# Substitutions in a minibinder against a predicted phosphatase from Faecalitalea cylindroides

Target sequence, possibly one domain of the full protein: MKKDFCLIFDMDGTLWDATGSILNSANEVLEKEKGWKDYLDLDTLRRVMGLEIEEIANIYFPELEQEEKMDLIYKVMDNENLYLSKHGGILYPNVESTLQILSQKYDLMIVTNAQEGYTDAMYQSHGLKKYFTDELTYGETMKPKGQTFL

Starting binder, 73 residues: SLKELIEKLIEEAKEVVENGVVLIAARQEGKTIIVRLLVFKDKDEALEFIKKHGSISKANEDNPIPIEASASQ

Predicted starting complex, target first:
């Protein structure tokens, strides 16, 4: 019963578009903490995807003092996985049906450079875990680019 | 469809290797679907590639079997 290929899917951009939900999660925290309504936009979020957390804080909050911007960015990041696990992203068209059919013929895995818990958030919100046999970890210390894998 | 493109590219990969590991990145832009596959002989090779380049979506020209297909829906 050995399958001839293992398929490893990229996550963001391939399986789902989570940028809207990530943006909403961040702005939710910023409104709660600072009263800033719709402070971040998609262009800013796209520029920081994959950057380290301090770089993100510098871009998001250039006029805050260092201690305050770091406190705020950690609160933003703490909310992200929880928000995604509840609200999900937007699956691209035919993603689930494709995974369902391919998982019958191949072992499927996910690879991503996001933080711990990110793939679990998609699994929980969209019910996709059943199609995957494992996750491929980047291995050693990928510096936090807003994300780390197991 | 996304499935049809992936299966087409896997069949092309089977003409080069008997089995292996396939990294898949797709982009759906409007009605156009673009799928890119990178084929490796095993997970260790695929993992090493990912560590070196950081992501599948930023894969470069030096892929072992860089194949791509697109379709409109």
């Amino acid at each position: 019963m050995k399958k001839d290929f293992c398929l490893i899917f990229d996550m963001d951009g391939t399986l789902w578009d989570a940028t809207g939900s990530i943006l909403n999660s961040a702005n939710e925290v910023l409104e709660k903490e600072k009263g800033w309504k719709d402070y971040l936009d998609l262009d800013t979020l796209r520029r920081v995807m994959g950057l380290e957390i301090e770089e993100i804080a510098n871009i998001y909050f250039p006029e805050l003092e260092q201690e305050e911007k770091m406190d705020l960015i950690y609160k933003v990041m703490d909310n992200e996985n929880l928000y995604l696990s509840k609200h999900g992203g937007i699956l691209y068209p035919n993603v689930e049906s494709t995974l369902q059919i391919l998982s019958q013929k191949y072992d499927l895995m996910i690879v991503t450079n996001a933080q711990e818990g990110y793939t679990d958030a998609m699994y929980q919100s969209h019910g996709l875990k059943k199609y995957f046999t494992d996750e491929l970890t980047y291995g050693e210390t990928m510096k936090p680019k807003g994300q780390t894998f197991l | 469809s996304l499935k049809e493109l992936i299966e087409k590219l896997i069949e092309e990969a089977k003409e080069v290797v008997e089995n292996g590991v396939v990294l898949i990145a797709a982009r759906q832009e409007g009605k156009t679907i673009i799928v890119r596959l990178l084929v490796f002989k095993d997970k260790d090779e695929a993992l090493e590639f990912i560590k070196k380049h950081g992501s599948i979506s930023k894969a470069n020209e030096d892929n072992p079997i860089p194949i791509e297909a697109s379709a409109s829906q």

The site on this predicted phosphatase centres on a target strand. The binder's first strand pairs with it, with Gly20, Val22 and Ile24 making backbone hydrogen bonds along target Asp4, Cys6, Ile8 and Asp10. The binder's first helix lies against the target helix that carries Val95, Thr98, Leu102 and Lys105, while its second helix meets target Met109, Val111, Leu136 and Tyr138.

All structures and binding outcomes described here are computed, not measured. Each design is compared with the parent sequence, the best so far, and its substitutions are kept only if it ranks higher.

1. E18K reverses the charge of a binder loop residue that only grazes target Asp4 and Phe5. The design ranks higher and becomes the parent sequence. Lys18 is just as peripheral, though binder Ala25 and Ile50 now reach target Phe149. A positive charge may sit better near Asp4, but no salt bridge appears.

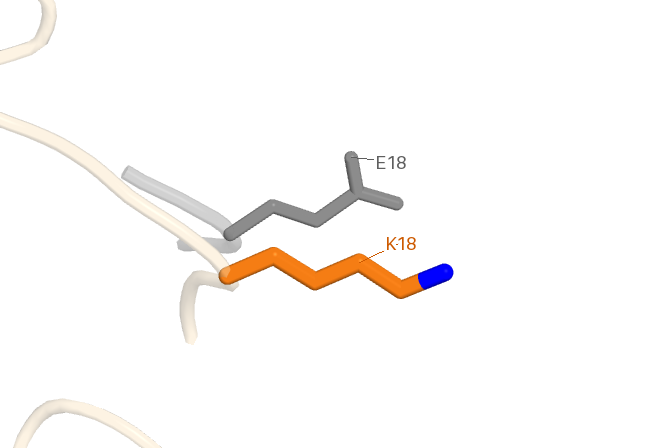
E18K, with the old side chain gray and the new one orange; target residues, blue in close-ups, are too distant to be drawn here. In every panel, a dashed line is a polar contact in that particular model; only those that persist from model to model count as bonds in the text.

2. G20W and Q28M replace binder Gly20, whose backbone bonds to target Asp4 and Cys6, and Gln28, which rests against target Tyr92 and Pro93. Predicted affinity decreases sharply, and the binder cannot be placed reliably. Tryptophan may crowd the start of the paired strand, although either substitution could be responsible.

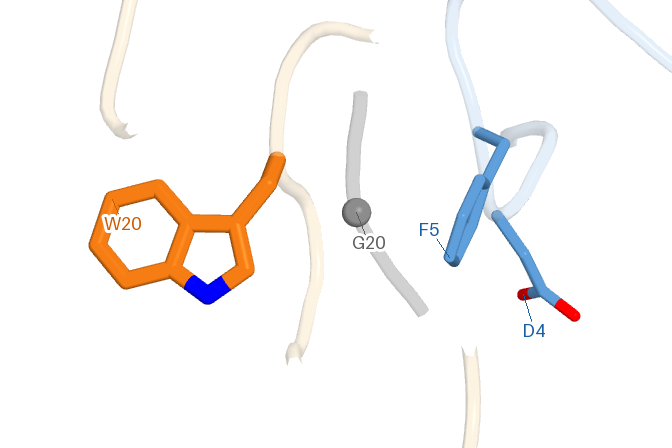
G20W beside target Asp4 and Phe5.

3. K14M removes a binder lysine that forms a salt bridge with target Asp4 and lies against Phe5, while V21I enlarges a residue touching target Ile8. This design ranks far lower. No dependable binding arrangement emerges, so the lost charge pair is only a plausible cause.

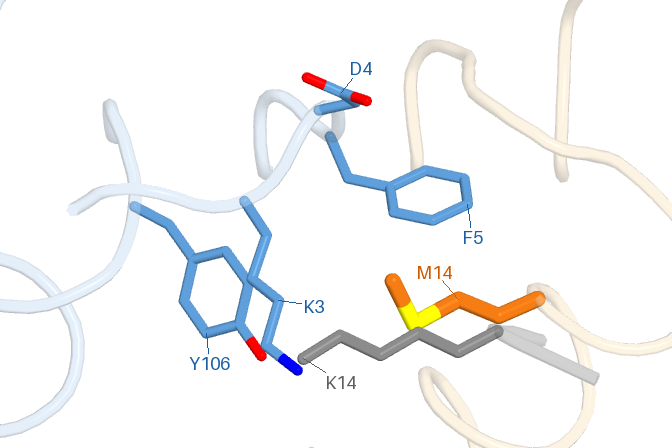
K14M with target Lys3, Asp4, Phe5 and Tyr106.

4. E7R changes binder Glu7, which contacts target Leu102 and pairs with Lys105. The result is expected to be a much weaker binder. Arg7 loses both interactions and merely brushes target Ile101. The likely problem is a positive charge where the target's lysine favors a negative one.

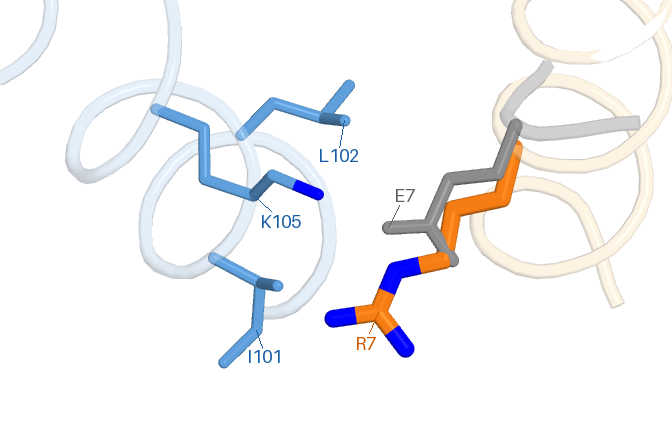
E7R near target Ile101, Leu102 and Lys105.

5. A26T adds a hydroxyl and a branch to binder Ala26, which touches target Thr14 and bonds to it through the backbone. The substitution is expected to hurt. Thr26 keeps those interactions and adds a hydrogen bond to the backbone of target Gly13, but binder Ala25 and Ile50 part from target Phe149. The lost packing may outweigh the new bond.

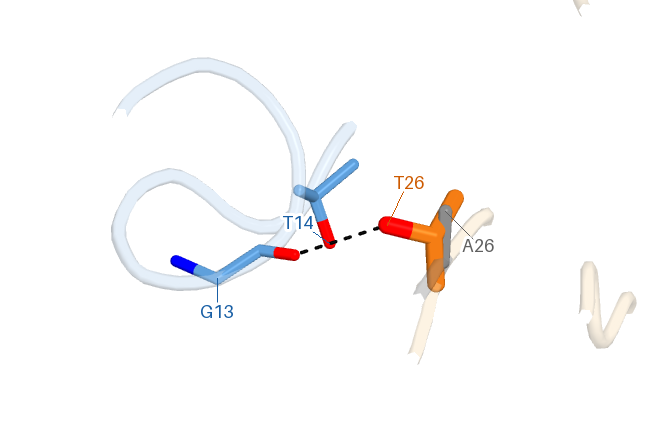
A26T beside target Gly13 and Thr14.

6. K3L replaces binder Lys3, which contacts target Thr98 and Ile101, and G54W replaces a glycine that scarcely reaches target Phe149. Predicted affinity increases, and both substitutions are kept. Leu3 extends its packing to target Leu102, while Trp54 spreads across target Val111, Thr112, Asn113, Tyr138 and Phe149. Both plausibly bury more nonpolar surface, and their contributions cannot be separated.

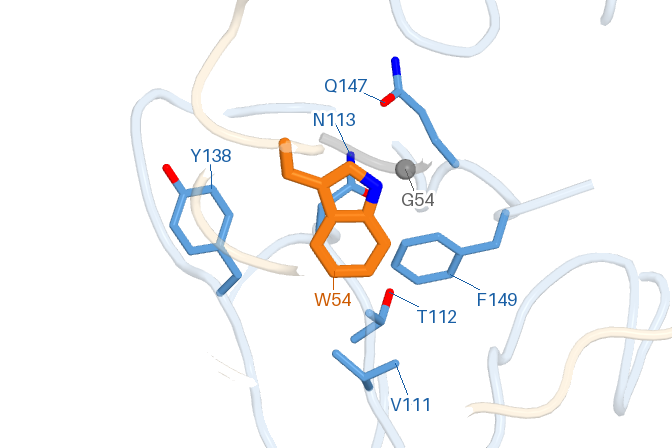
G54W among target Val111, Asn113, Tyr138 and Phe149, with the old binder laid onto the new pose.

7. L2M alters binder Leu2, which sits against target Val95 and Thr98, and K51F alters a lysine resting on target Tyr138. The design ranks lower. Met2 retains only Thr98, and Phe51 meets target Thr141 and Phe149 in place of Tyr138. Either lost contact could account for the decline.

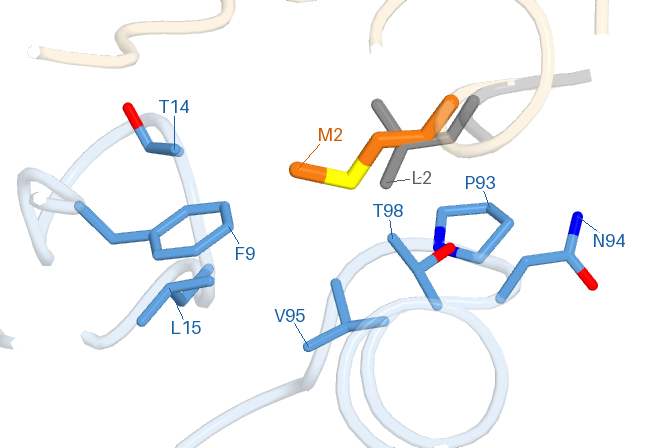
L2M with nearby target residues, including Phe9, Val95 and Thr98.

8. A26P and I50V change binder Ala26, with its backbone bond to target Thr14, and Ile50, which touches target Val111 and Phe149. Together they are expected to hurt substantially. The binder shifts, and Val50 contacts target Val111 and Tyr138. Pro26 touches Thr14 without bonding to it, and binder Ile24 loses its pairing with target Asp10. Proline's rigid ring and missing amide hydrogen probably disturb the strand, though the smaller valine may contribute.

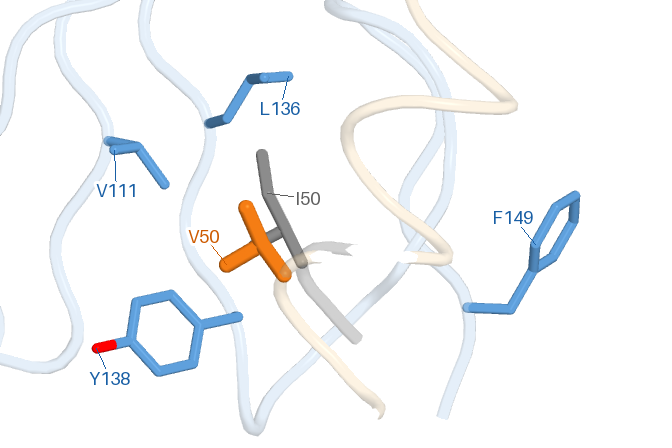
I50V with target Val111, Leu136, Tyr138 and Phe149.

9. V17T changes a binder valine lying on target Phe5. I24K changes an isoleucine that packs against target Leu7 and Phe9 while its backbone pairs with Ile8 and Asp10. The design ranks far lower. Neither new residue holds a stable contact, the binder moves, and its Gly20 comes unpaired. Placing a charge against the hydrophobic Leu7 and Phe9 seems the likelier cause.

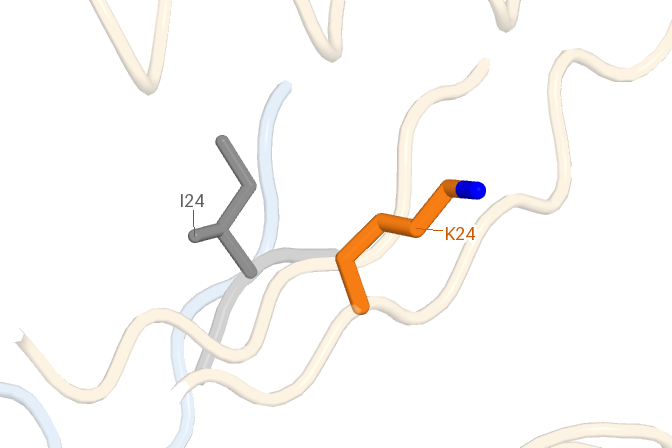
I24K, with the old binder laid onto the new pose and no target residue near enough to draw.

10. K14W replaces the binder lysine that engages target Asp4 and Phe5, and L23E replaces a leucine touching target Ile8 and Phe149. A much weaker binder is expected, and its position on the target is uncertain. Losing a salt bridge and introducing a carboxylate among nonpolar groups could both be costly.

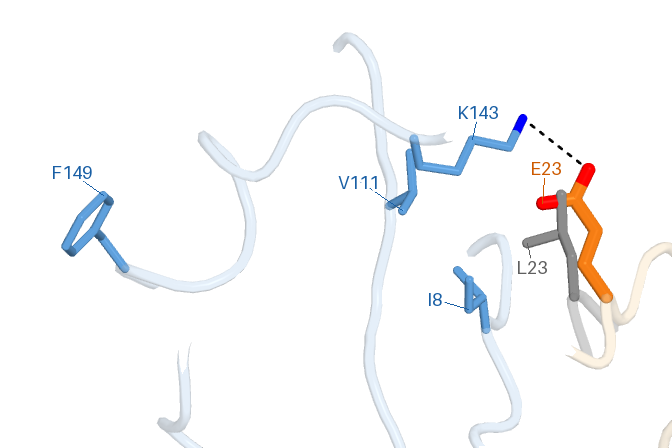
L23E with target Ile8, Val111, Lys143 and Phe149.

11. A26G trims the binder alanine bonded to target Thr14, while W54G removes the ring covering target Val111, Tyr138, Phe149 and their neighbours. Predicted affinity decreases. Gly26 preserves the backbone bond, but Gly54 only skims target Asn113 and Tyr138. This suggests that the tryptophan's packing matters, although a more flexible strand may also carry a cost.

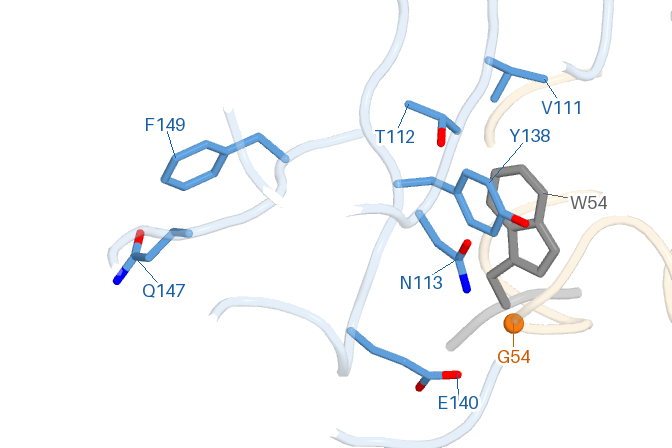
W54G with target residues including Val111, Asn113, Tyr138 and Phe149.

12. K18L neutralizes the binder lysine at the fringe of target Asp4 and Phe5, and V21M lengthens the valine on target Ile8. The design ranks below the parent sequence. Leu18 stays peripheral and Met21 adds target Cys6, but binder Leu23 loses target Phe149, and binder Ala25 and Arg36 lose target Leu150. Those losses, or the missing charge, may explain the result.

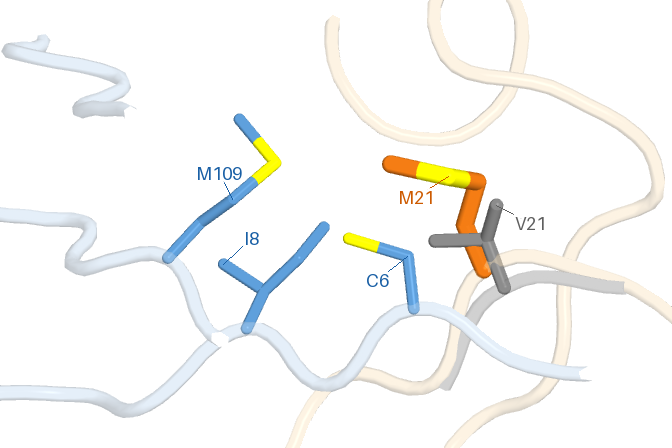
V21M beside target Cys6, Ile8 and Met109.

13. K18R exchanges that same lysine, in glancing contact with target Asp4 and Phe5, for arginine. Predicted affinity is essentially unchanged, so Lys18 stays. Arginine touches the target just as lightly, suggesting that either positive side chain serves here.

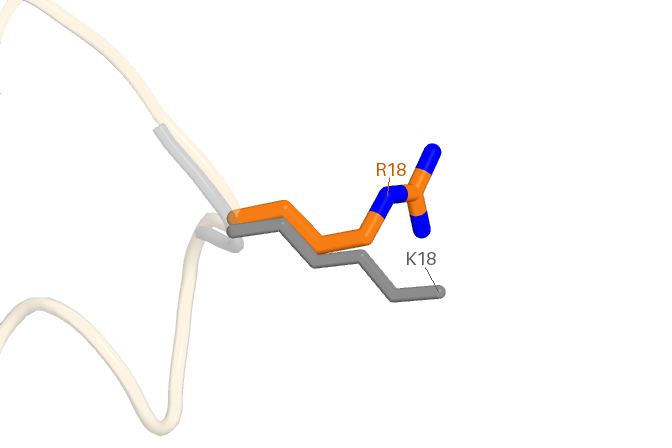
K18R, with no target residue close enough to show.

14. K14V shortens the binder's partner for target Asp4 and Phe5, and H53I replaces a histidine with no lasting target contact. This pair ranks far lower. Val14 still meets Phe5 but cannot form the salt bridge, Ile53 just reaches target Leu150, and binder Leu23 and Trp54 both lose target Phe149. The damage may come from both regions.

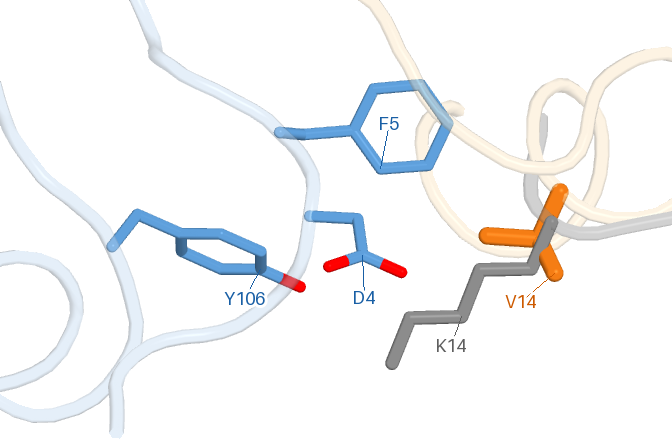
K14V with target Asp4, Phe5 and Tyr106.

15. V17Y enlarges the binder loop valine on target Phe5, and L37A shrinks a second-strand leucine that makes no consistent target contact. The design is expected to be a stronger binder, and both substitutions carry forward. Tyr17 only grazes Phe5, as Ala37 does target Leu150, so their own contacts do not explain the gain. It may be indirect: binder Lys14 gains a hydrogen bond to target Tyr106, and binder Ile6 and Lys43 regain target Phe9 and Met109, respectively.

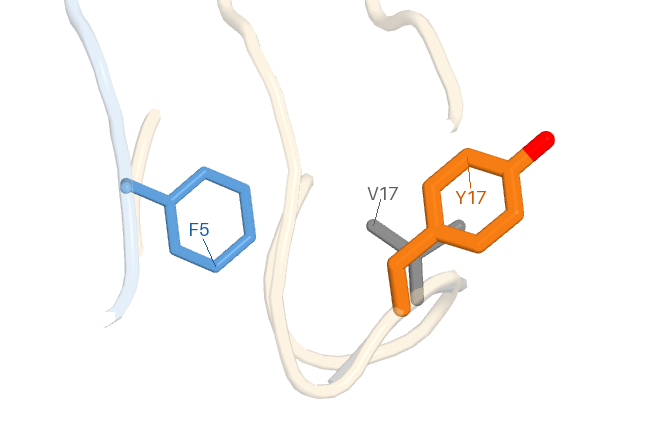
V17Y beside target Phe5.

16. K14W, on its own, replaces the binder lysine that now engages target Asp4, Phe5 and Tyr106. Predicted affinity decreases. Trp14 keeps the Phe5 contact but neither polar interaction, and binder Gly20 loses its backbone bond to Asp4. Packing alone apparently cannot replace the lysine's amino group. The decline is milder than in design 10, hinting that L23E added harm there, although the parent sequences differ.

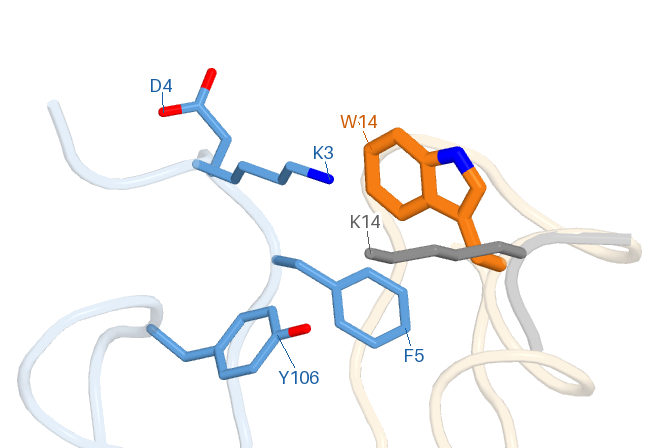
K14W with target Lys3, Asp4, Phe5 and Tyr106.

Design 15 is the best overall. It carries K3L, V17Y, E18K, L37A and G54W, ranks far higher than the starting binder, and has a confidently predicted interface.

Final sequence: SLLELIEKLIEEAKEVYKNGVVLIAARQEGKTIIVRALVFKDKDEALEFIKKHWSISKANEDNPIPIEASASQ

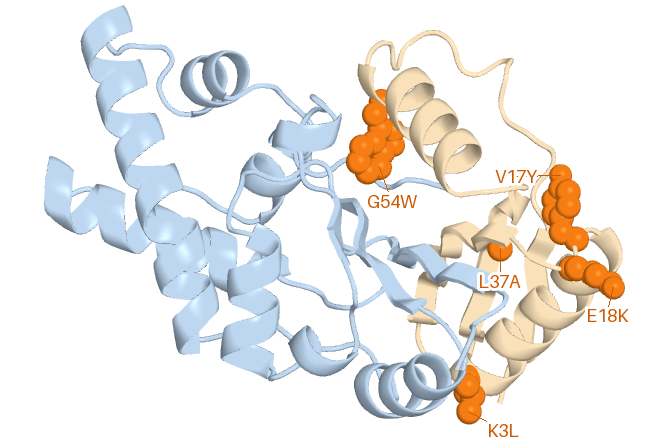
The final complex, with the target pale blue, the binder pale orange and side chains that differ from the start as orange spheres.

The predictions favor a binder whose strand pairs with the target from Asp4 to Asp10. That strand has glycine at position 20, aliphatic residues at 21 through 24, and alanine at 26 beside target Thr14. Threonine at 26 ranks lower despite its extra hydrogen bond. Tryptophan at 20, charge at 23 or 24, and proline at 26 are best avoided, although each appears only alongside another substitution.

On the binder's first helix, the predictions favor nonpolar residues at 2, 3, 6 and 10, together with two charge pairs: binder Glu7 with target Lys105, and binder Lys14 with target Asp4. Every design that replaces either of these binder residues ranks lower. In the following loop, position 18 favors a positive charge despite making little contact.

On the second helix, the favored designs place Ile50 and a large aromatic, Trp54, over target Val111 and Phe149. Trp54 shares its credit with Leu3, and Tyr17 and Ala37 are likewise supported only as a pair.